# A helical minibinder against a ComEA family protein

The surface this binder covers is a patch of leucines, isoleucine and prolines, bordered by acidic side chains, on a ComEA family DNA-binding protein from Chloroflexota. All structures and binding outcomes here come from computational prediction, and none has been measured.

Target sequence: MSIHVAGAAERPGVYLLPHGSIVQDALDAAGGPTSSADLDRINLAADLEDGQRVYVPQMTASGTSTGEETHTSEIDPELMININTAGAAELELLPGIGPSLAKEIMDHRSANGLFNTADDLLAVSGIGPAKVEQIRDLITFH

Starting binder, 78 residues: SLSGFDMRLANRIKREAMREYRRRYGERFSSRLVIELMREFLEENYGGYGFSPEEIRELNQMFHLGMVKYARRLRRAR

Co-folded model of the target and the binder:
């Protein structure tokens, strides 16, 4: 059966495995996990199905999934987006924020310093009061 | 943007992605995991639909908001 191994594996790609193989076998075929792999988030004993994609998660800088500490700044129980640290992909999660506005936000904080309130976003070209009200409840400034 | 029919599909995709997110990550909430899961979910399950970049962005925004509401509901249920 054909298995696609992706994520934190040494050699991501498509591998032929015997029927009845498990996720561990696919990971081993791909050269094993990288040093950044978070194996606590994957069930290595799970059965594989033909054409399955096995995604190997990467560790965040701040934690593991087992016995995980809750002090990491990248884990947010309310999924707030930190306007001062978010990359373009995260900023684009905000309603009304596309690639151009995400770039404008990033450029503004690099040139002018960190945002302290949602109203500080009015300084960004293309962000008016209506957009600020749409996103106010989805952003944080830490 | 999505049409009314496309909104039924978009809501179905959102619900399925939220179920898969919970299966993979439980109650571990992260915006990076939201982005990563939707990208992979669409590739694995909807690769033949030919969504535009703008449609994918709208799906990501819908999914993120759905997860925000879900996470807030869990905290309020106590």
């Amino acid at each position: 059966m054909s298995i696609h191994v992706a994520g934190a594996a040494e050699r991501p790609g498509v591998y032929l495995l015997p029927h009845g193989s498990i996720v561990q076998d696919a990971l081993d075929a791909a050269g094993g996990p990288t040093s950044s792999a978070d194996l606590d988030r994957i069930n290595l004993a799970a059965d594989l199905e033909d054409g399955q994609r096995v995604y190997v998660p990467q560790m965040t800088a701040s934690g593991t999934s087992t016995g995980e500490e809750t002090h990491t700044s990248e884990i947010d129980p309310e999924l707030m987006i930190n306007i001062n640290t978010a990359g373009a992909a995260e900023l684009e999660l905000l309603p009304g924020i596309g690639p151009s506005l995400a770039k404008e936000i990033m450029d503004h904080r690099s040139a002018n310093g960190l945002f302290n309130t949602a109203d500080d976003l009015l300084a960004v070209s293309g962000i008016g009061p209506a957009k600020v009200e749409q996103i106010r409840d989805l952003i944080t400034f830490h | 943007s999505l049409s009314g029919f496309d909104m039924r599909l978009a809501n179905r995709i959102k619900r399925e992605a939220m179920r898969e997110y919970r299966r993979r990550y439980g109650e571990r909430f992260s915006s990076r995991l939201v982005i990563e899961l939707m990208r992979e979910f669409l590739e694995e399950n909807y690769g033949g639909y030919g969504f535009s970049p703008e449609e994918i962005r709208e799906l990501n925004q819908m999914f993120h908001l759905g997860m925000v509401k879900y996470a807030r509901r869990l905290r309020r249920a106590r």

The binder meets the patch with its second and third helices and the loop before helix 2. Each mutant is built on the best design so far, the baseline, and compared with it.

## Helix 3 and the periphery

The first mutant is R24P/N60D/Q61A. Arg24 has no steady contact, Asn60 grazes target Leu93, and Gln61 packs on target Leu93 and Leu94 while hydrogen-bonding to the backbone of Glu92 and Leu94. The thing to know is that this set greatly weakens the predicted interaction. No reliable pose emerges. Alanine cannot make those hydrogen bonds, and proline may disrupt helix 1.

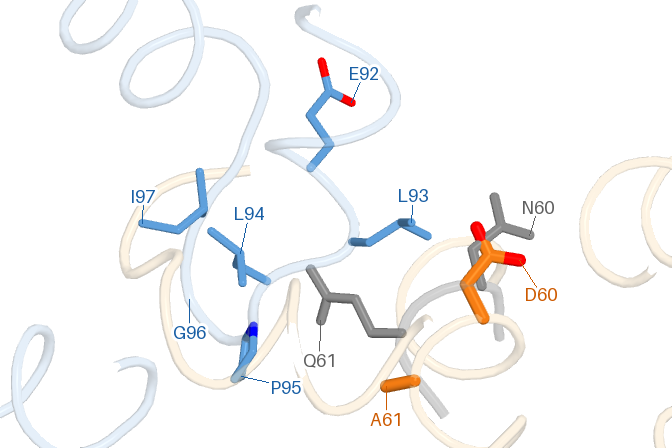
Q61A and N60D near target Glu92, Leu93 and Leu94, with old side chains gray, new ones orange and target residues blue. In every panel, a dashed line is a polar contact in that particular model; the text counts only contacts that most of the models share.

A10R/R22I/E44R changes three residues with no steady hold on the target. The computed outcome is a less stable complex. The replacements make no lasting contact either, but the pose shifts and binder Val34 leaves target Leu79. The contacts do not explain why.

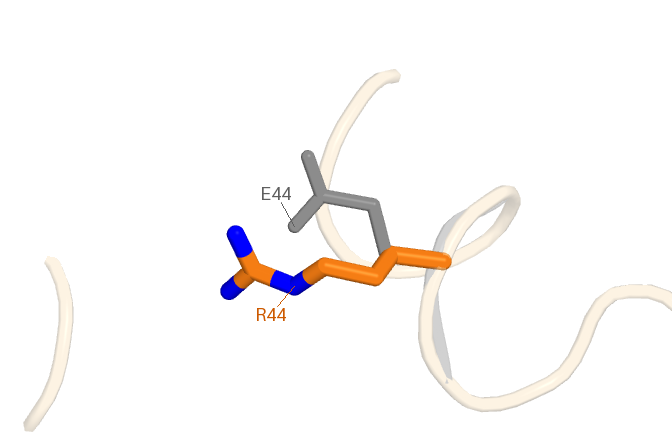
E44R, with no target residue close enough to draw.

In E36L/R39M/R75L, only Arg75 starts out engaged, packing against target Glu78 and forming a salt bridge with it. Put simply, this mutant is predicted to stick far less tightly. None of the new residues engages, and in the shifted pose binder Phe29 loses target Asp76 and Pro77. Removing two arginines may be costly against an acidic surface.

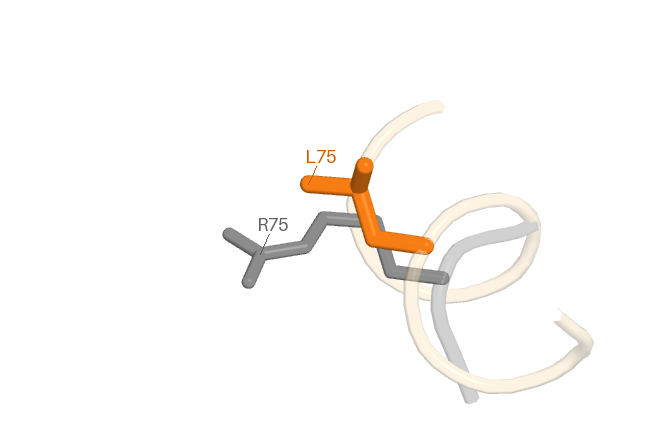
R75L, with no target residue within drawing distance.

K14R/Q61V/H64F combines a change away from the interface with two at its center. Gln61 holds the target backbone as before, while His64 hydrogen-bonds to the backbone of target Leu79 and packs on Ile81 and Leu93. Against the baseline, this mutant likely wins on predicted binding, and it becomes the new baseline. Val61 rests on target Leu93 and Pro95, Phe64 spans Leu79, Ile81, Leu93 and Leu138, and binder Leu65 reaches Leu138. Better nonpolar packing probably outweighs the lost hydrogen bonds and Arg75 salt bridge.

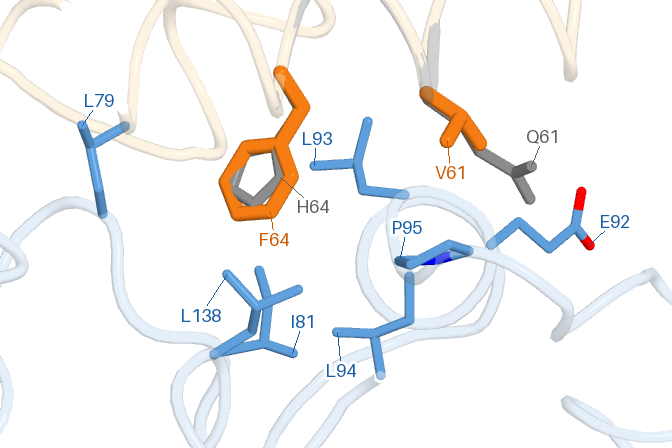
Q61V and H64F among target Leu79, Ile81, Leu93, Pro95 and Leu138.

## The leucine patch and its rim

F64G/R72S replaces that phenylalanine along with Arg72, which now only brushes target Ile75, Asp137 and Leu138. Compared with the baseline, it produces much looser modelled binding. The binder finds no dependable placement. Glycine presumably leaves the patch uncovered and also loosens the helix.

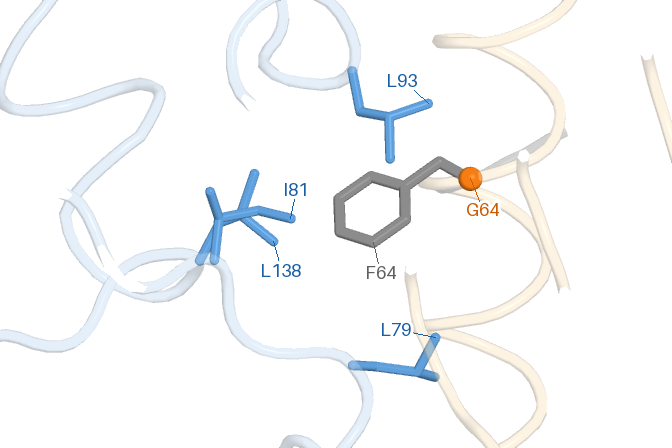
F64G beside target Leu79, Ile81, Leu93 and Leu138.

In S31D/L65Y, the outgoing serine hydrogen-bonds to target Glu90 and, through its backbone, Glu78; the leucine packs on target Pro95 and Leu138. The pair is predicted to strongly disfavor complex formation, leaving no trustworthy pose. Aspartate near two glutamates invites repulsion, and tyrosine may be too bulky.

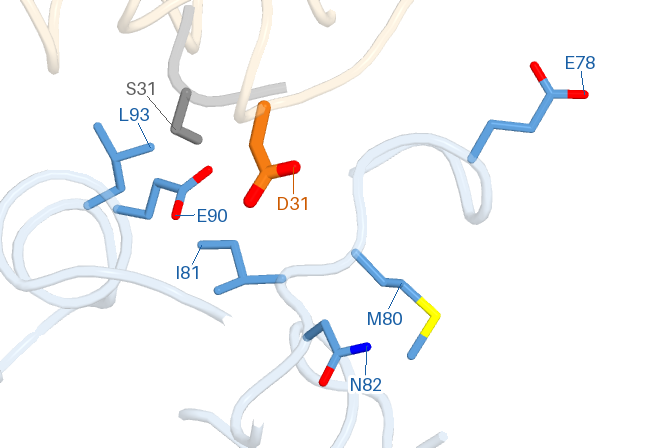
S31D near target Glu78, Glu90 and Leu93.

N60R/L65M alters the same leucine and Asn60, which skims target Leu93. The pair weakens the predicted interaction. Although the pose shifts, Arg60 and Met65 touch the same target residues as their predecessors, so the contacts offer little explanation.

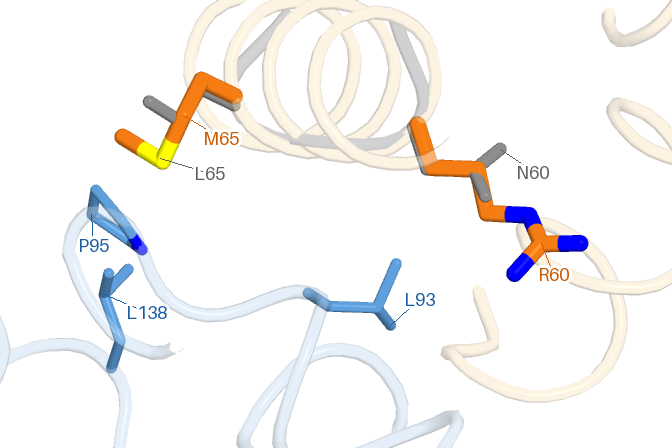
L65M and N60R with target Leu93, Pro95 and Leu138.

E44R/R78K changes Glu44, which has no steady contact, and the binder's terminal Arg78, which lies against target Arg41. The computed outcome is a more stable complex, and both changes carry forward. Neither new residue holds the target, but the pose adjusts, bringing binder Val34 onto target Leu79 and Leu93 and binder Arg75 onto Glu78. Extra positive charge may help, though E44R also appeared in a losing mutant.

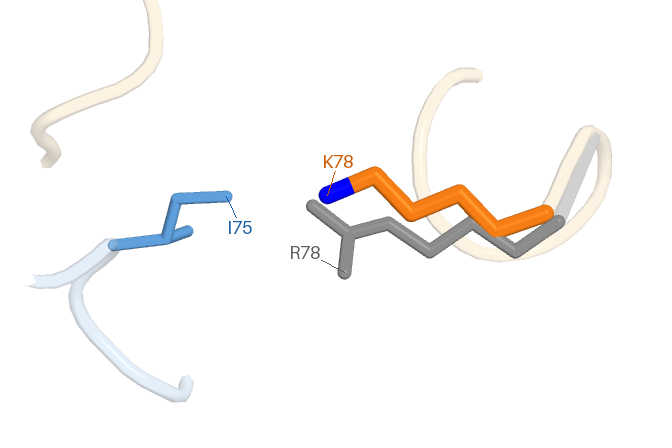
R78K near target Ile75.

N60D/L65R/K78L replaces Asn60 at the edge of target Leu93, Leu65 on target Leu138, and the unengaged Lys78. This binder is expected to stick far less tightly, and its position becomes uncertain. Placing two charges beside nonpolar surface is a plausible cause.

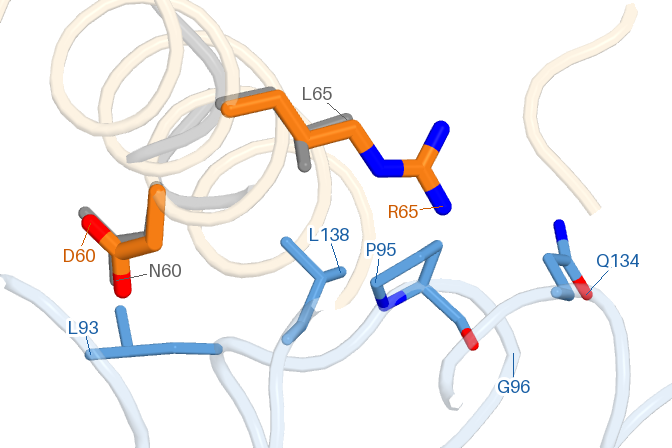
L65R and N60D near target Leu93, Pro95 and Leu138.

## Where helices 2 and 3 meet the target

V34M/R57E changes Val34, on target Leu79 and Leu93, and Arg57, on target Glu92 and Pro99. Against the baseline, it likely loses heavily on predicted binding. No convincing pose remains. Glu57 would face a like charge in Glu92, and methionine may crowd the valine's space.

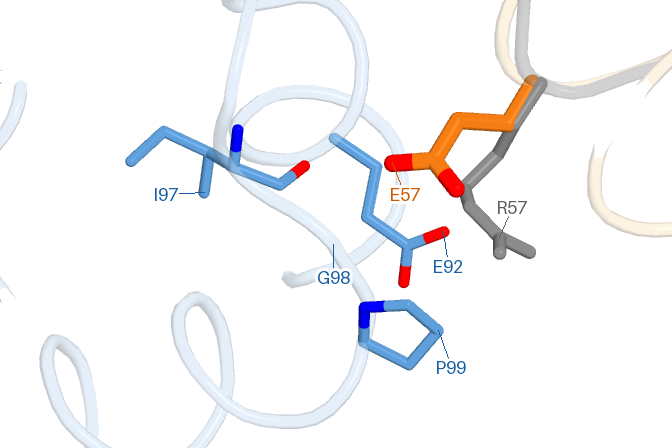
R57E near target Glu92 and Pro99.

For S31A/V68F/R72E, Ser31 starts hydrogen-bonded to target Glu90, Val68 packed on target Leu79 and Leu138, and Arg72 bonded to the backbone of target Asp137. The mutant produces much looser modelled binding. Phe68 adds target Met80, but Ala31 loses the hydrogen bond, Glu72 disengages, and binder Val34 leaves both its leucines. The polar anchors probably matter more than the added bulk.

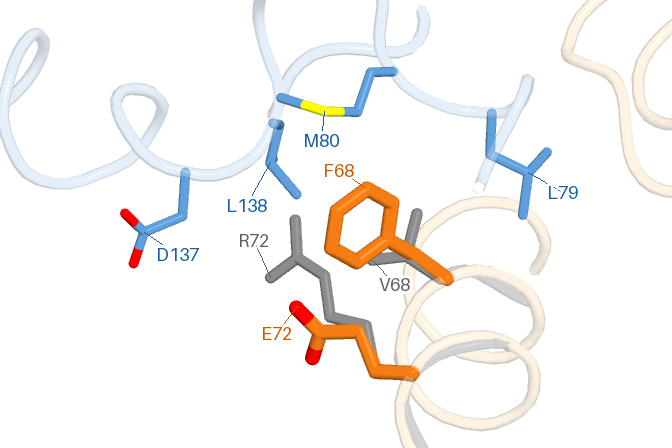
V68F and R72E with target Leu79, Met80, Asp137 and Leu138.

S30T/V34A/I35L involves Ser30, just touching target Leu79; Val34, on Leu79 and Leu93; and Ile35, on target Ala89, Glu90 and Leu93. It is predicted to disfavor complex formation. Leu35 keeps the same partners and Thr30 reaches target Glu78, but Ala34 makes no steady contact, perhaps because it is too short.

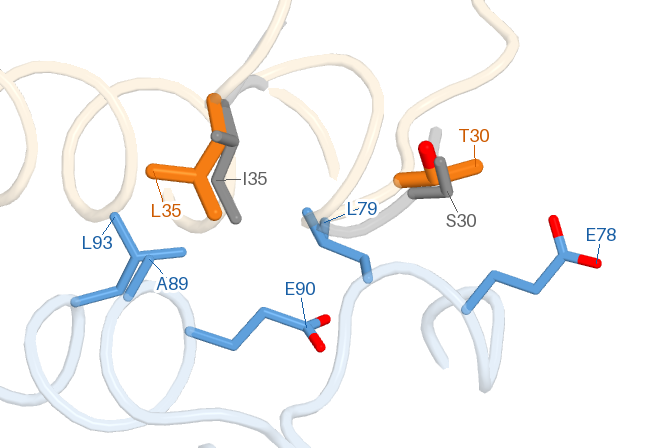
I35L and S30T with target Glu78, Leu79, Ala89, Glu90 and Leu93.

## The helix 3 face and the Phe29 loop

N60M/L65F replaces Asn60, lightly touching target Leu93, and Leu65, packed on target Leu138. The thing to know is that it sharply weakens the predicted interaction. Met60 packs on Leu93 and Phe65 on Pro95 and Leu138, yet binder Val34 comes off the target. The ring may lever the binder out of position.

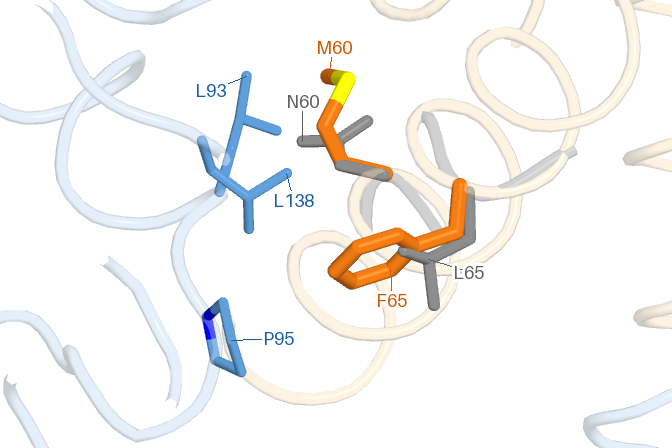
L65F and N60M against target Leu93, Pro95 and Leu138.

R28Q/V61T/F64D changes Arg28, grazing target Glu74; Val61, on target Leu93 and Pro95; and Phe64, on target Leu79, Ile81 and Leu93. The computed outcome is a much less stable complex with no settled pose. Burying a carboxylate among these nonpolar side chains would be expensive, and threonine adds further polarity.

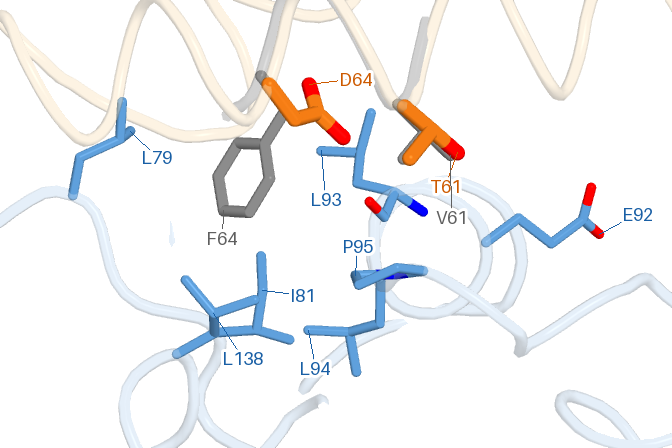
F64D and V61T facing target Leu79, Ile81, Leu93 and Pro95.

L2P/G4S/N60M changes two unengaged N-terminal residues and Asn60, still at the fringe of target Leu93. Put simply, this binder is predicted to stick more tightly, and it becomes the baseline. Met60 packs on Leu93, although binder Val34 lets go of that leucine and Arg57 leaves target Glu92. Methionine plausibly extends the nonpolar face, and its earlier loss may reflect Phe65, but the N-terminal changes could also contribute.

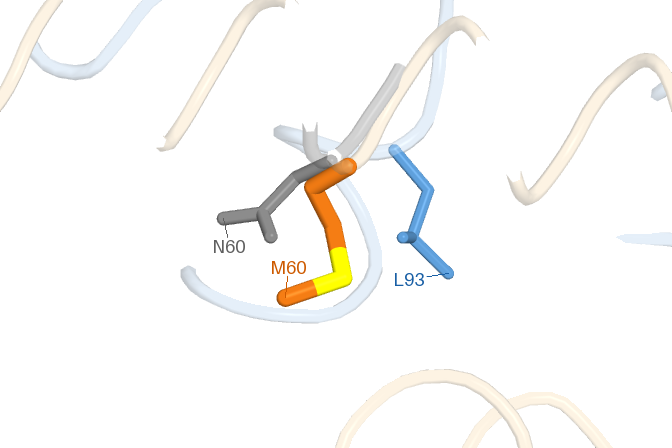
N60M beside target Leu93.

In F29E/F64Y/L65Y, Phe29 starts on target Pro77 and Leu79 with a backbone hydrogen bond to Asp76, Phe64 fills the central patch, and Leu65 touches target Leu138. Against the baseline, the mutant likely loses by a wide margin in predicted binding. Both tyrosines keep the packing, and Tyr64 hydrogen-bonds to the backbone of target Leu79. However, Glu29 sits close to the like-charged Asp76 and binder Met60 leaves Leu93, so repulsion and crowding are both suspects.

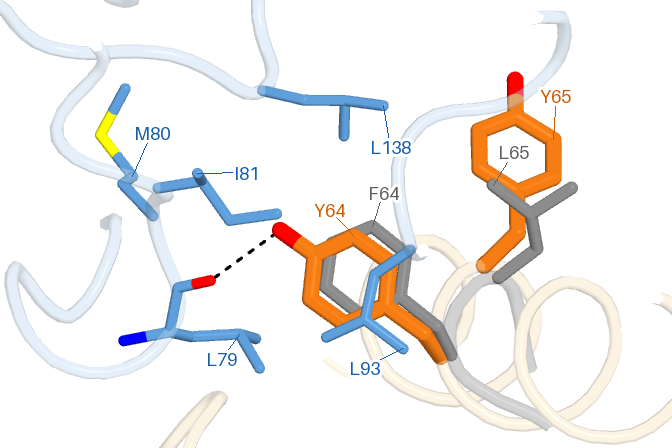
F64Y and L65Y with target Leu79, Ile81, Leu93 and Leu138.

## What the target wants

The best design carries L2P/G4S/K14R/E44R/N60M/Q61V/H64F/R78K. It has a confidently modelled interface and is predicted to bind far better than the start.

Final binder: SPSSFDMRLANRIRREAMREYRRRYGERFSSRLVIELMREFLERNYGGYGFSPEEIRELMVMFFLGMVKYARRLRRAK

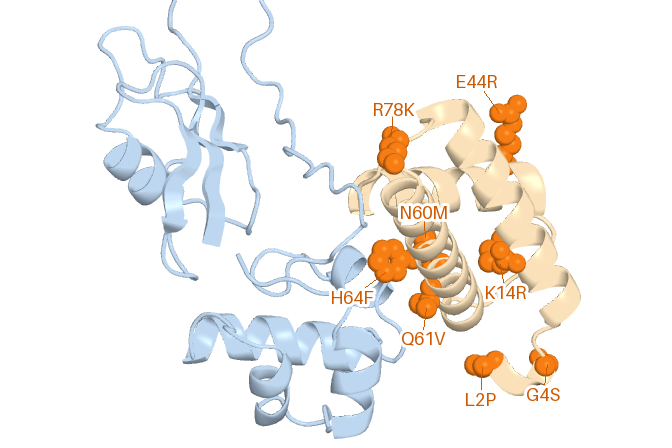
The final complex, with the target pale blue, the binder pale orange and side chains that differ from the start as orange spheres.

Every mutant combined several changes, so preferences at single positions are inferences. The predictions favor a nonpolar center, with binder Phe64 across target Leu79, Ile81, Leu93 and Leu138, flanked by Met60, Val61, Leu65 and Val68. Binder Phe29, Val34 and Ile35 complete the cover over target Leu79 and Leu93.

At the rim, they favor a small hydrogen-bond donor at binder position 31 for target Glu90, and arginines at 57, 72 and 75. Arg57 rests on target Pro99, while Arg72 and Arg75 form salt bridges with target Asp137 and Glu78.

The changes to avoid are those that recur or stand out among the predicted losses: acidic residues at binder positions 29, 31, 57, 60, 64 or 72, loss of the nonpolar ring at 64, resizing Val34, and aromatic or charged replacements for Leu65.